The target is the CRISPR type III-B/RAMP module-associated protein Cmr5 from Aquimarina, possibly a single domain of it.

Target sequence: MSTTFSLMVKQIISEGGTDAIPNPARSGYLCKPRDFLSELIRLVSMMQVMKIGVGSEIADIKNKLEIANQSPVIKQSDDRLYNLMEAAIHRITNICLEEGERSQANNEKQLSETYAWAIAGCKLFLEYIASIE

Starting minibinder: MSLKEKFNKLFDRLIELKEELNNSDDEEEDEEILEEAEEIMEELEEIIEVIIKHGHHGYHFMYFWFKMAKAILKSFKEQIKERKKKK

Every structure and outcome here is a computer prediction of the interface, and none comes from an experiment.

## Position 57

What happens with His57Trp, in a loop of the binder? The histidine rests against target Tyr29. The mutant ranks lower than the starting design, which remains the incumbent. The model cannot place it reliably on the target, perhaps because tryptophan is too large for this meeting of two loops.

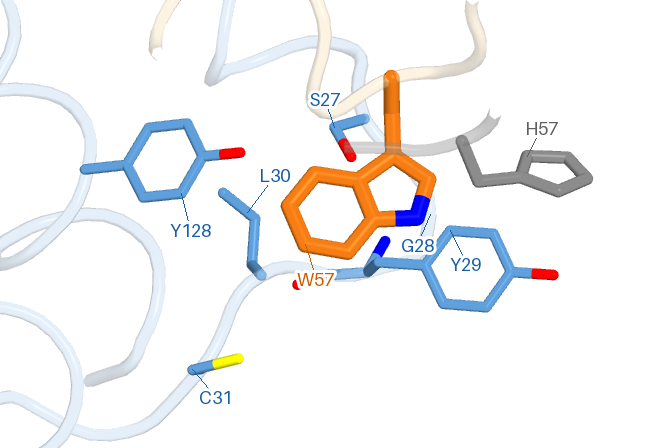
His57Trp is overlaid on the earlier pose near target Tyr29, with the old side chain gray, the new one orange and target residues blue. The close-ups each come from a single predicted structure, whose polar contacts are dashed; some don't hold up in repeat predictions, and the text doesn't count them.

## Aromatics on helix 3

How does the binder take His60Trp, Lys67Tyr and Met68Phe together? His60 touches target Pro22 and hydrogen-bonds to Tyr128; Lys67 lies on target Trp117, and Met68 contacts target Met46 and Trp117. Predicted binding is sharply reduced, and the pose becomes uncertain. The bulkier rings may crowd this face of the helix, though no single mutation can be blamed.

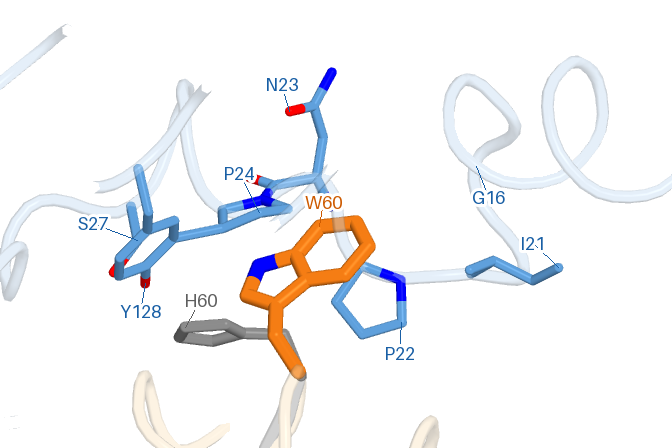
His60Trp is overlaid on the earlier pose near target Pro22 and Tyr128.

## Leucine and glutamine

What if two charges are removed, through Asp12Leu and Lys67Gln? Asp12, on the binder's helix 1, forms a salt bridge with target Arg42, while Lys67 leans on target Trp117. This mutant ranks far lower, with no dependable binding mode. Leucine cannot pair with arginine's charge, a plausible cost, but the two mutations are not separated here.

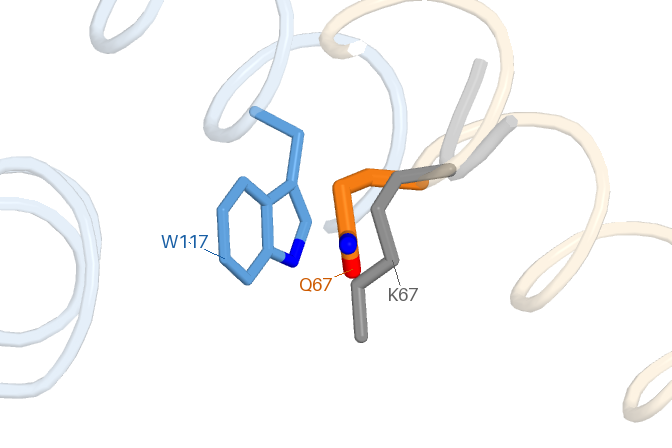
Lys67Gln is shown beside target Trp117.

## Lysine and isoleucine

Does it go differently with Asp12Lys and Lys67Ile? The same contacts are involved, with target Arg42 and Trp117 respectively. The pair is predicted to impair binding severely, and the docking is again unresolved. Lysine would bring a positive charge toward Arg42. Both mutants lacking Asp12 thus suggest that its salt bridge matters, although both also alter position 67.

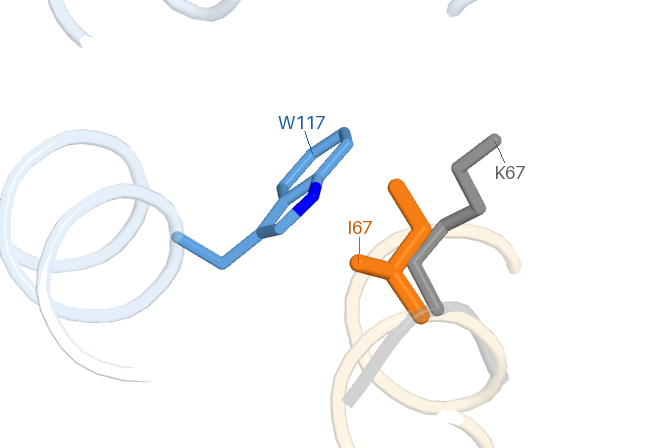
Lys67Ile is overlaid on the earlier pose next to target Trp117.

## Positions 8, 67 and 74

What should we expect of Asn8Gln, Lys67Phe and Lys74Ser? In the incumbent, these binder residues touch target Arg42, Trp117 and Gln110, in that order. By the model, the mutant is much less likely to bind. Phenylalanine could in principle stack on tryptophan, but with no trustworthy pose, the contacts cannot explain the result.

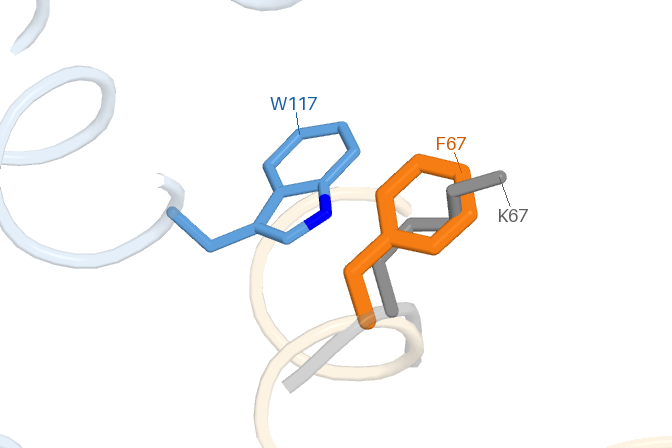
Lys67Phe is overlaid on the earlier pose beside target Trp117.

## Helix 1 and a loop

Where do Ile15Lys, Glu19Asp and Tyr59Trp lead? On helix 1, Ile15 sits against target Val49 and Glu19 only grazes it; Tyr59, in a binder loop, has no lasting contact with the target. Predicted binding is greatly reduced, and the model settles on no clear arrangement. Putting a charge against valine is one possible cause, but the other mutations may contribute.

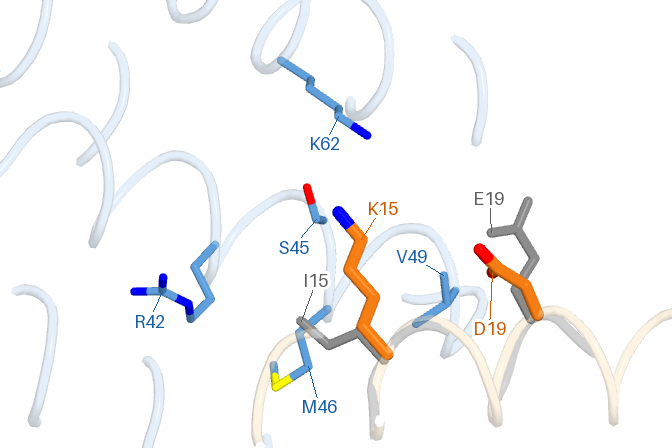
Ile15Lys and Glu19Asp are overlaid on the earlier pose near target Arg42, Met46 and Val49.

## Position 15

And what does Ile15Lys do alone? The isoleucine makes a hydrophobic contact with target Val49. The mutant ranks lower, and its placement is doubtful. Lysine probably suits this nonpolar spot poorly, especially with target Arg42 nearby. The drop is smaller than for the triple mutant, so Glu19Asp, Tyr59Trp or both seem to have added to that loss.

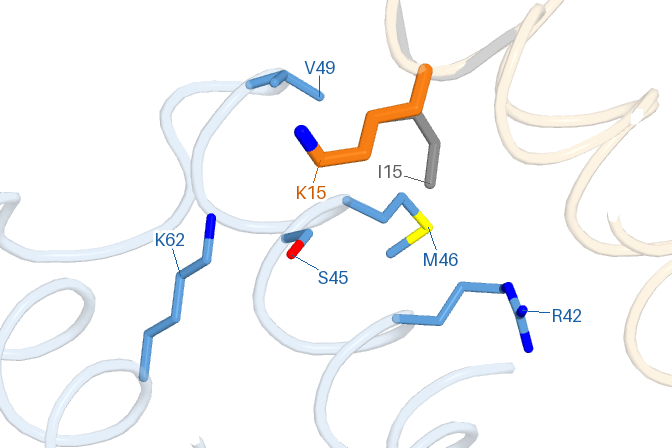
Ile15Lys is overlaid on the earlier pose near target Arg42, Ser45, Met46 and Val49.

## Positions 18 and 63

How do Lys18Gln and Tyr63Asp fare? Lys18, on helix 1, lies across target Val49 and Met50, and Tyr63, on helix 3, just brushes target Ala20. Together they are predicted to impair binding. Gln18 keeps Met50 but loses Val49, and Asp63 makes no stable contact. Less cover for nonpolar target surface may be the reason, with either mutation responsible.

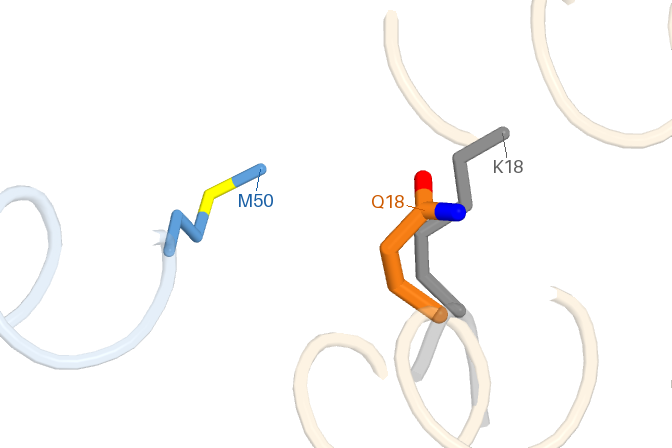
Lys18Gln is shown by target Met50, with the old binder overlaid on the new pose.

## Position 68

Is one hydrophobic residue as good as another, as in Met68Ile? From helix 3, the methionine reaches both Met46 and Trp117 of the target. The mutant is less likely to bind, by the model. Ile68 holds neither contact, although binder Ile72 now touches target Met50. A short, branched side chain apparently lacks methionine's flexible reach.

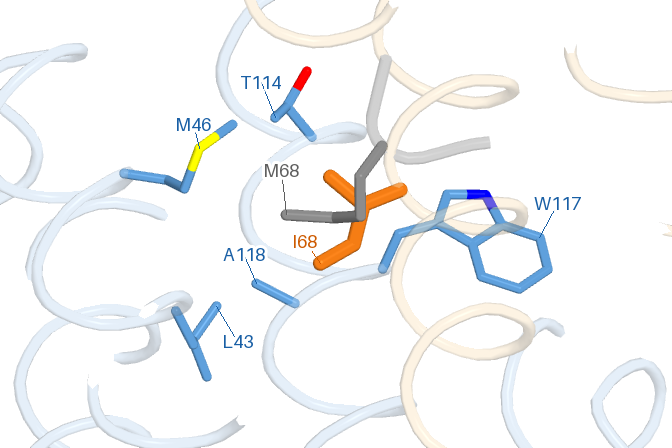
Met68Ile is shown among target Leu43, Met46 and Trp117.

## Lysine and valine

What follows from Trp65Lys with Lys67Val? Trp65, on helix 3, hydrogen-bonds to target Glu39 and nestles against Glu39, Arg42 and Leu43; Lys67 touches target Trp117. The mutant ranks far lower and has no well-defined pose. Lysine might pair with Glu39, but it cannot supply a broad flat ring. That may be the loss, though Lys67Val could share the blame.

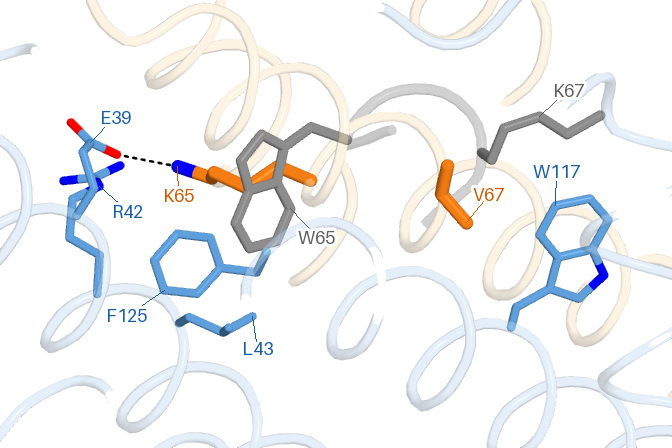
Trp65Lys and Lys67Val are shown with target Glu39, Arg42, Leu43 and Trp117.

## Two phenylalanines

What about Trp65Phe and Lys67Phe? Again the original residues meet target Glu39, Arg42 and Leu43 on one side and Trp117 on the other. Predicted binding is heavily reduced, leaving the complex uncertain. Phenylalanine is smaller than tryptophan and has no ring NH to offer Glu39. Both mutants at position 65 fit a need for tryptophan, but neither isolates it.

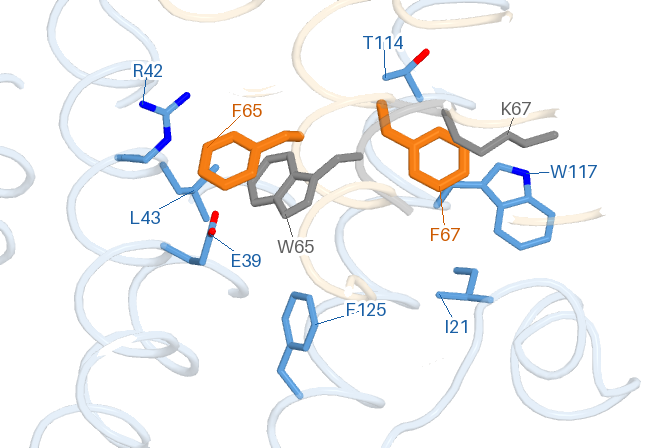
Trp65Phe and Lys67Phe are shown with target Glu39, Arg42, Leu43 and Trp117.

## Positions 8, 60 and 72

What comes of combining Asn8Arg, His60Glu and Ile72Val? Asn8 touches target Arg42, His60 meets target Pro22 and hydrogen-bonds to Tyr128, and Ile72 rests on target Met46. The mutant ranks far higher and becomes the incumbent, carrying all three mutations forward.

Arg8 forms a salt bridge with target Glu39, despite lying near the like charge of Arg42. Glu60 gives up Tyr128 and lies against target Ile21 and Pro22. Val72 touches both Met46 and Met50 of the target, and binder Phe11 also gains Met46. The new ion pair and fuller contact with the methionines are plausible causes, but the credit cannot be divided.

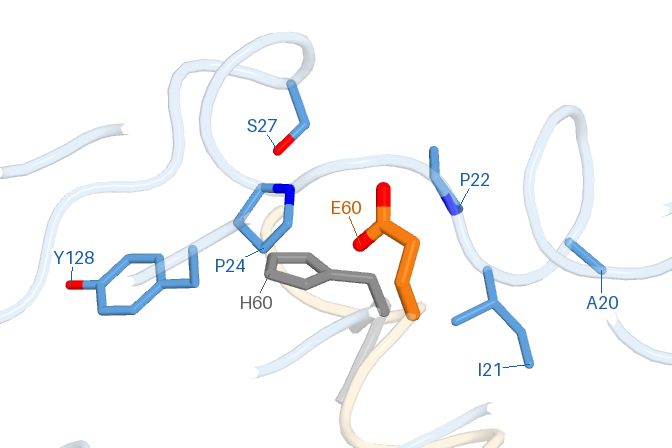
His60Glu is shown near target Ile21, Pro22 and Tyr128.

## Position 35

Does the charge reversal Glu35Lys register? This glutamate, on the binder's helix 2, has no regular partner on the target. Predicted binding is essentially unchanged, and the incumbent stays. The lysine finds no partner either, presumably because the position lies away from the interface.

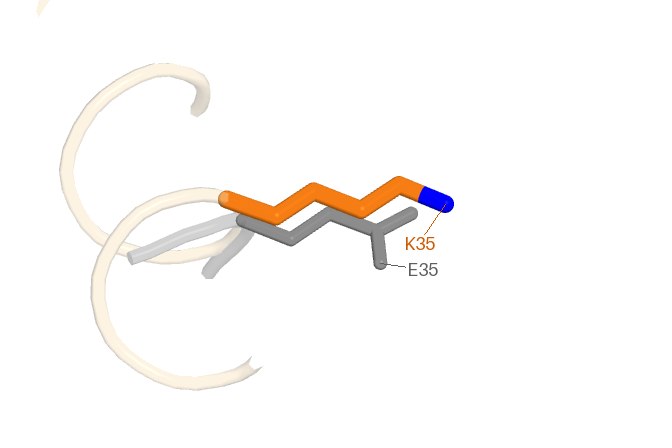
Glu35Lys is shown, with no target residue close enough to be drawn.

## Position 67

What does Lys67Gln do by itself? The lysine lies along target Trp117. The mutant ranks about level with the incumbent and is not kept. Gln67 still touches Trp117, while binder Phe61 loses target Phe36. A positive charge seems unnecessary here. That points toward Asp12Leu as the trouble in the earlier pair, although the background has since changed.

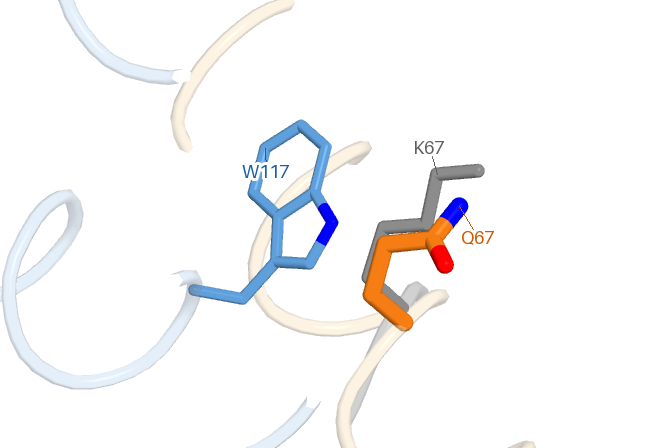
Lys67Gln is shown against target Trp117.

## Position 71

How does helix 3 respond to Ala71Leu? The alanine's methyl group touches target Thr114. This mutation is predicted to improve binding, and it joins the incumbent. Leu71 reaches target Glu113, Thr114 and Trp117, and binder Glu60 picks up target Leu124. The larger hydrophobic side chain probably fills space that alanine left open along the target helix.

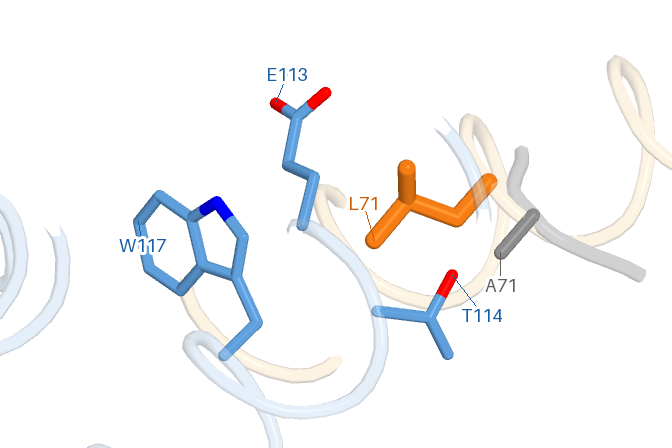
Ala71Leu is shown with target Glu113, Thr114 and Trp117.

## Position 74

Will Lys74Tyr, a turn farther along, behave the same way? In the incumbent, the lysine only skims target Gln110 and Glu113. The mutant ranks lower and is dropped. Tyr74 does settle against target Gln110 and Leu111, and binder Tyr63 gains target Ala20. However, binder Glu60 and Phe61 lose target Leu124, and binder Phe64 loses target Trp117. The ring may shift the helix, trading central contacts for peripheral ones.

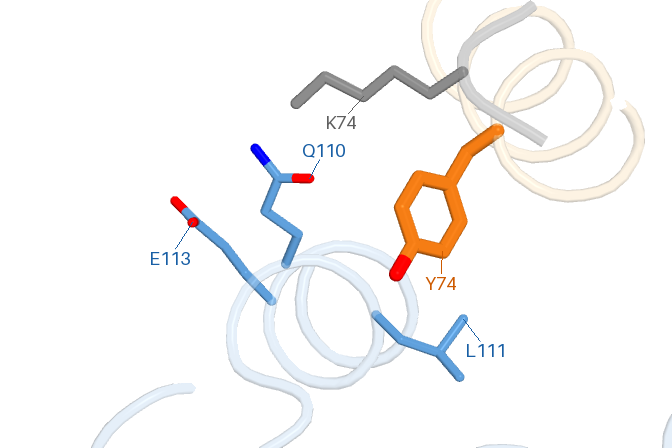
Lys74Tyr is shown with target Gln110, Leu111 and Glu113.

## Positions 11 and 67

What is the effect of Phe11Leu together with Lys67Gln? Phe11, on helix 1, contacts target Arg42 and Met46, and Lys67 still lies on target Trp117. By the model, this mutant is more likely to bind, and both mutations are kept.

Leu11 retains Arg42 but releases Met46, while Gln67 keeps Trp117. Binder Trp65 now reaches target Met46, binder Ile15 gains target Arg42, and binder Arg8 no longer sits close to that like charge. The smaller leucine may let its neighbors settle in. Lys67Gln alone was neutral on an earlier incumbent, which hints at Phe11Leu as the cause without establishing it.

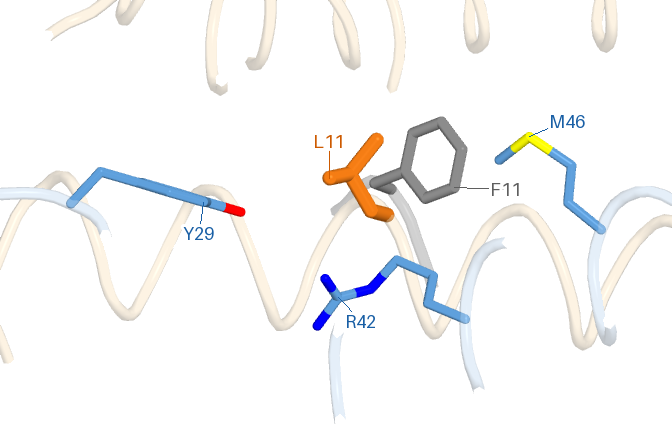
Phe11Leu is shown near target Tyr29, Arg42 and Met46.

## What the target asks for

That last mutant is the best overall. It carries Asn8Arg, Phe11Leu, His60Glu, Lys67Gln, Ala71Leu and Ile72Val, ranks far higher than the start, and has a confidently predicted interface.

Final sequence: MSLKEKFRKLLDRLIELKEELNNSDDEEEDEEILEEAEEIMEELEEIIEVIIKHGHHGYEFMYFWFQMAKLVLKSFKEQIKERKKKK

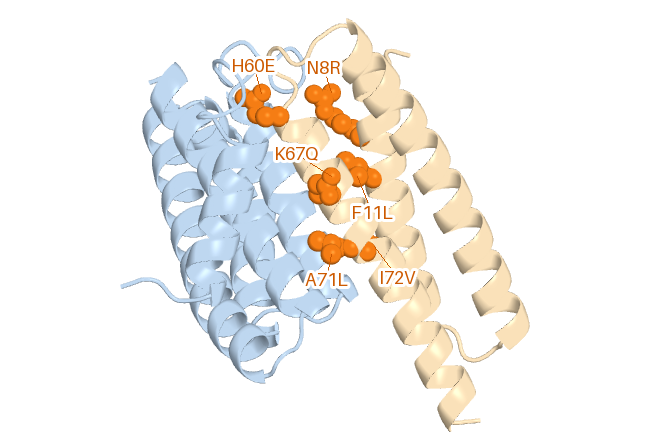
The final complex is shown with the target pale blue, the binder pale orange and the mutated side chains as orange spheres.

The predictions favor a largely hydrophobic face on the binder's helix 3. Trp65 hydrogen-bonds to target Glu39 and lies against Tyr29, Arg42, Leu43 and Met46. Flexible Met68 spans target Met46 and Trp117, Leu71 adds bulk by target Thr114 and Trp117, and Val72 meets target Met46 and Met50. Phe61 and Phe64, never mutated, supply rings against target Phe125 and Tyr128, and Trp117, respectively. Position 67 accepts lysine or glutamine, and position 60 can do without a hydrogen bond to target Tyr128.

On helix 1, the favored design has complementary charges, pairing Arg8 with target Glu39 and Asp12 with target Arg42. It also has aliphatic Leu11 and Ile15, the latter against target Val49.

Single mutations argue against tryptophan at binder position 57, lysine at 15, isoleucine at 68 and tyrosine at 74. Combined mutations suggest, less firmly, leaving Asp12 and Trp65 alone and not crowding helix 3 with several larger rings. Added bulk is favored where it fills a gap and preserves the central contacts.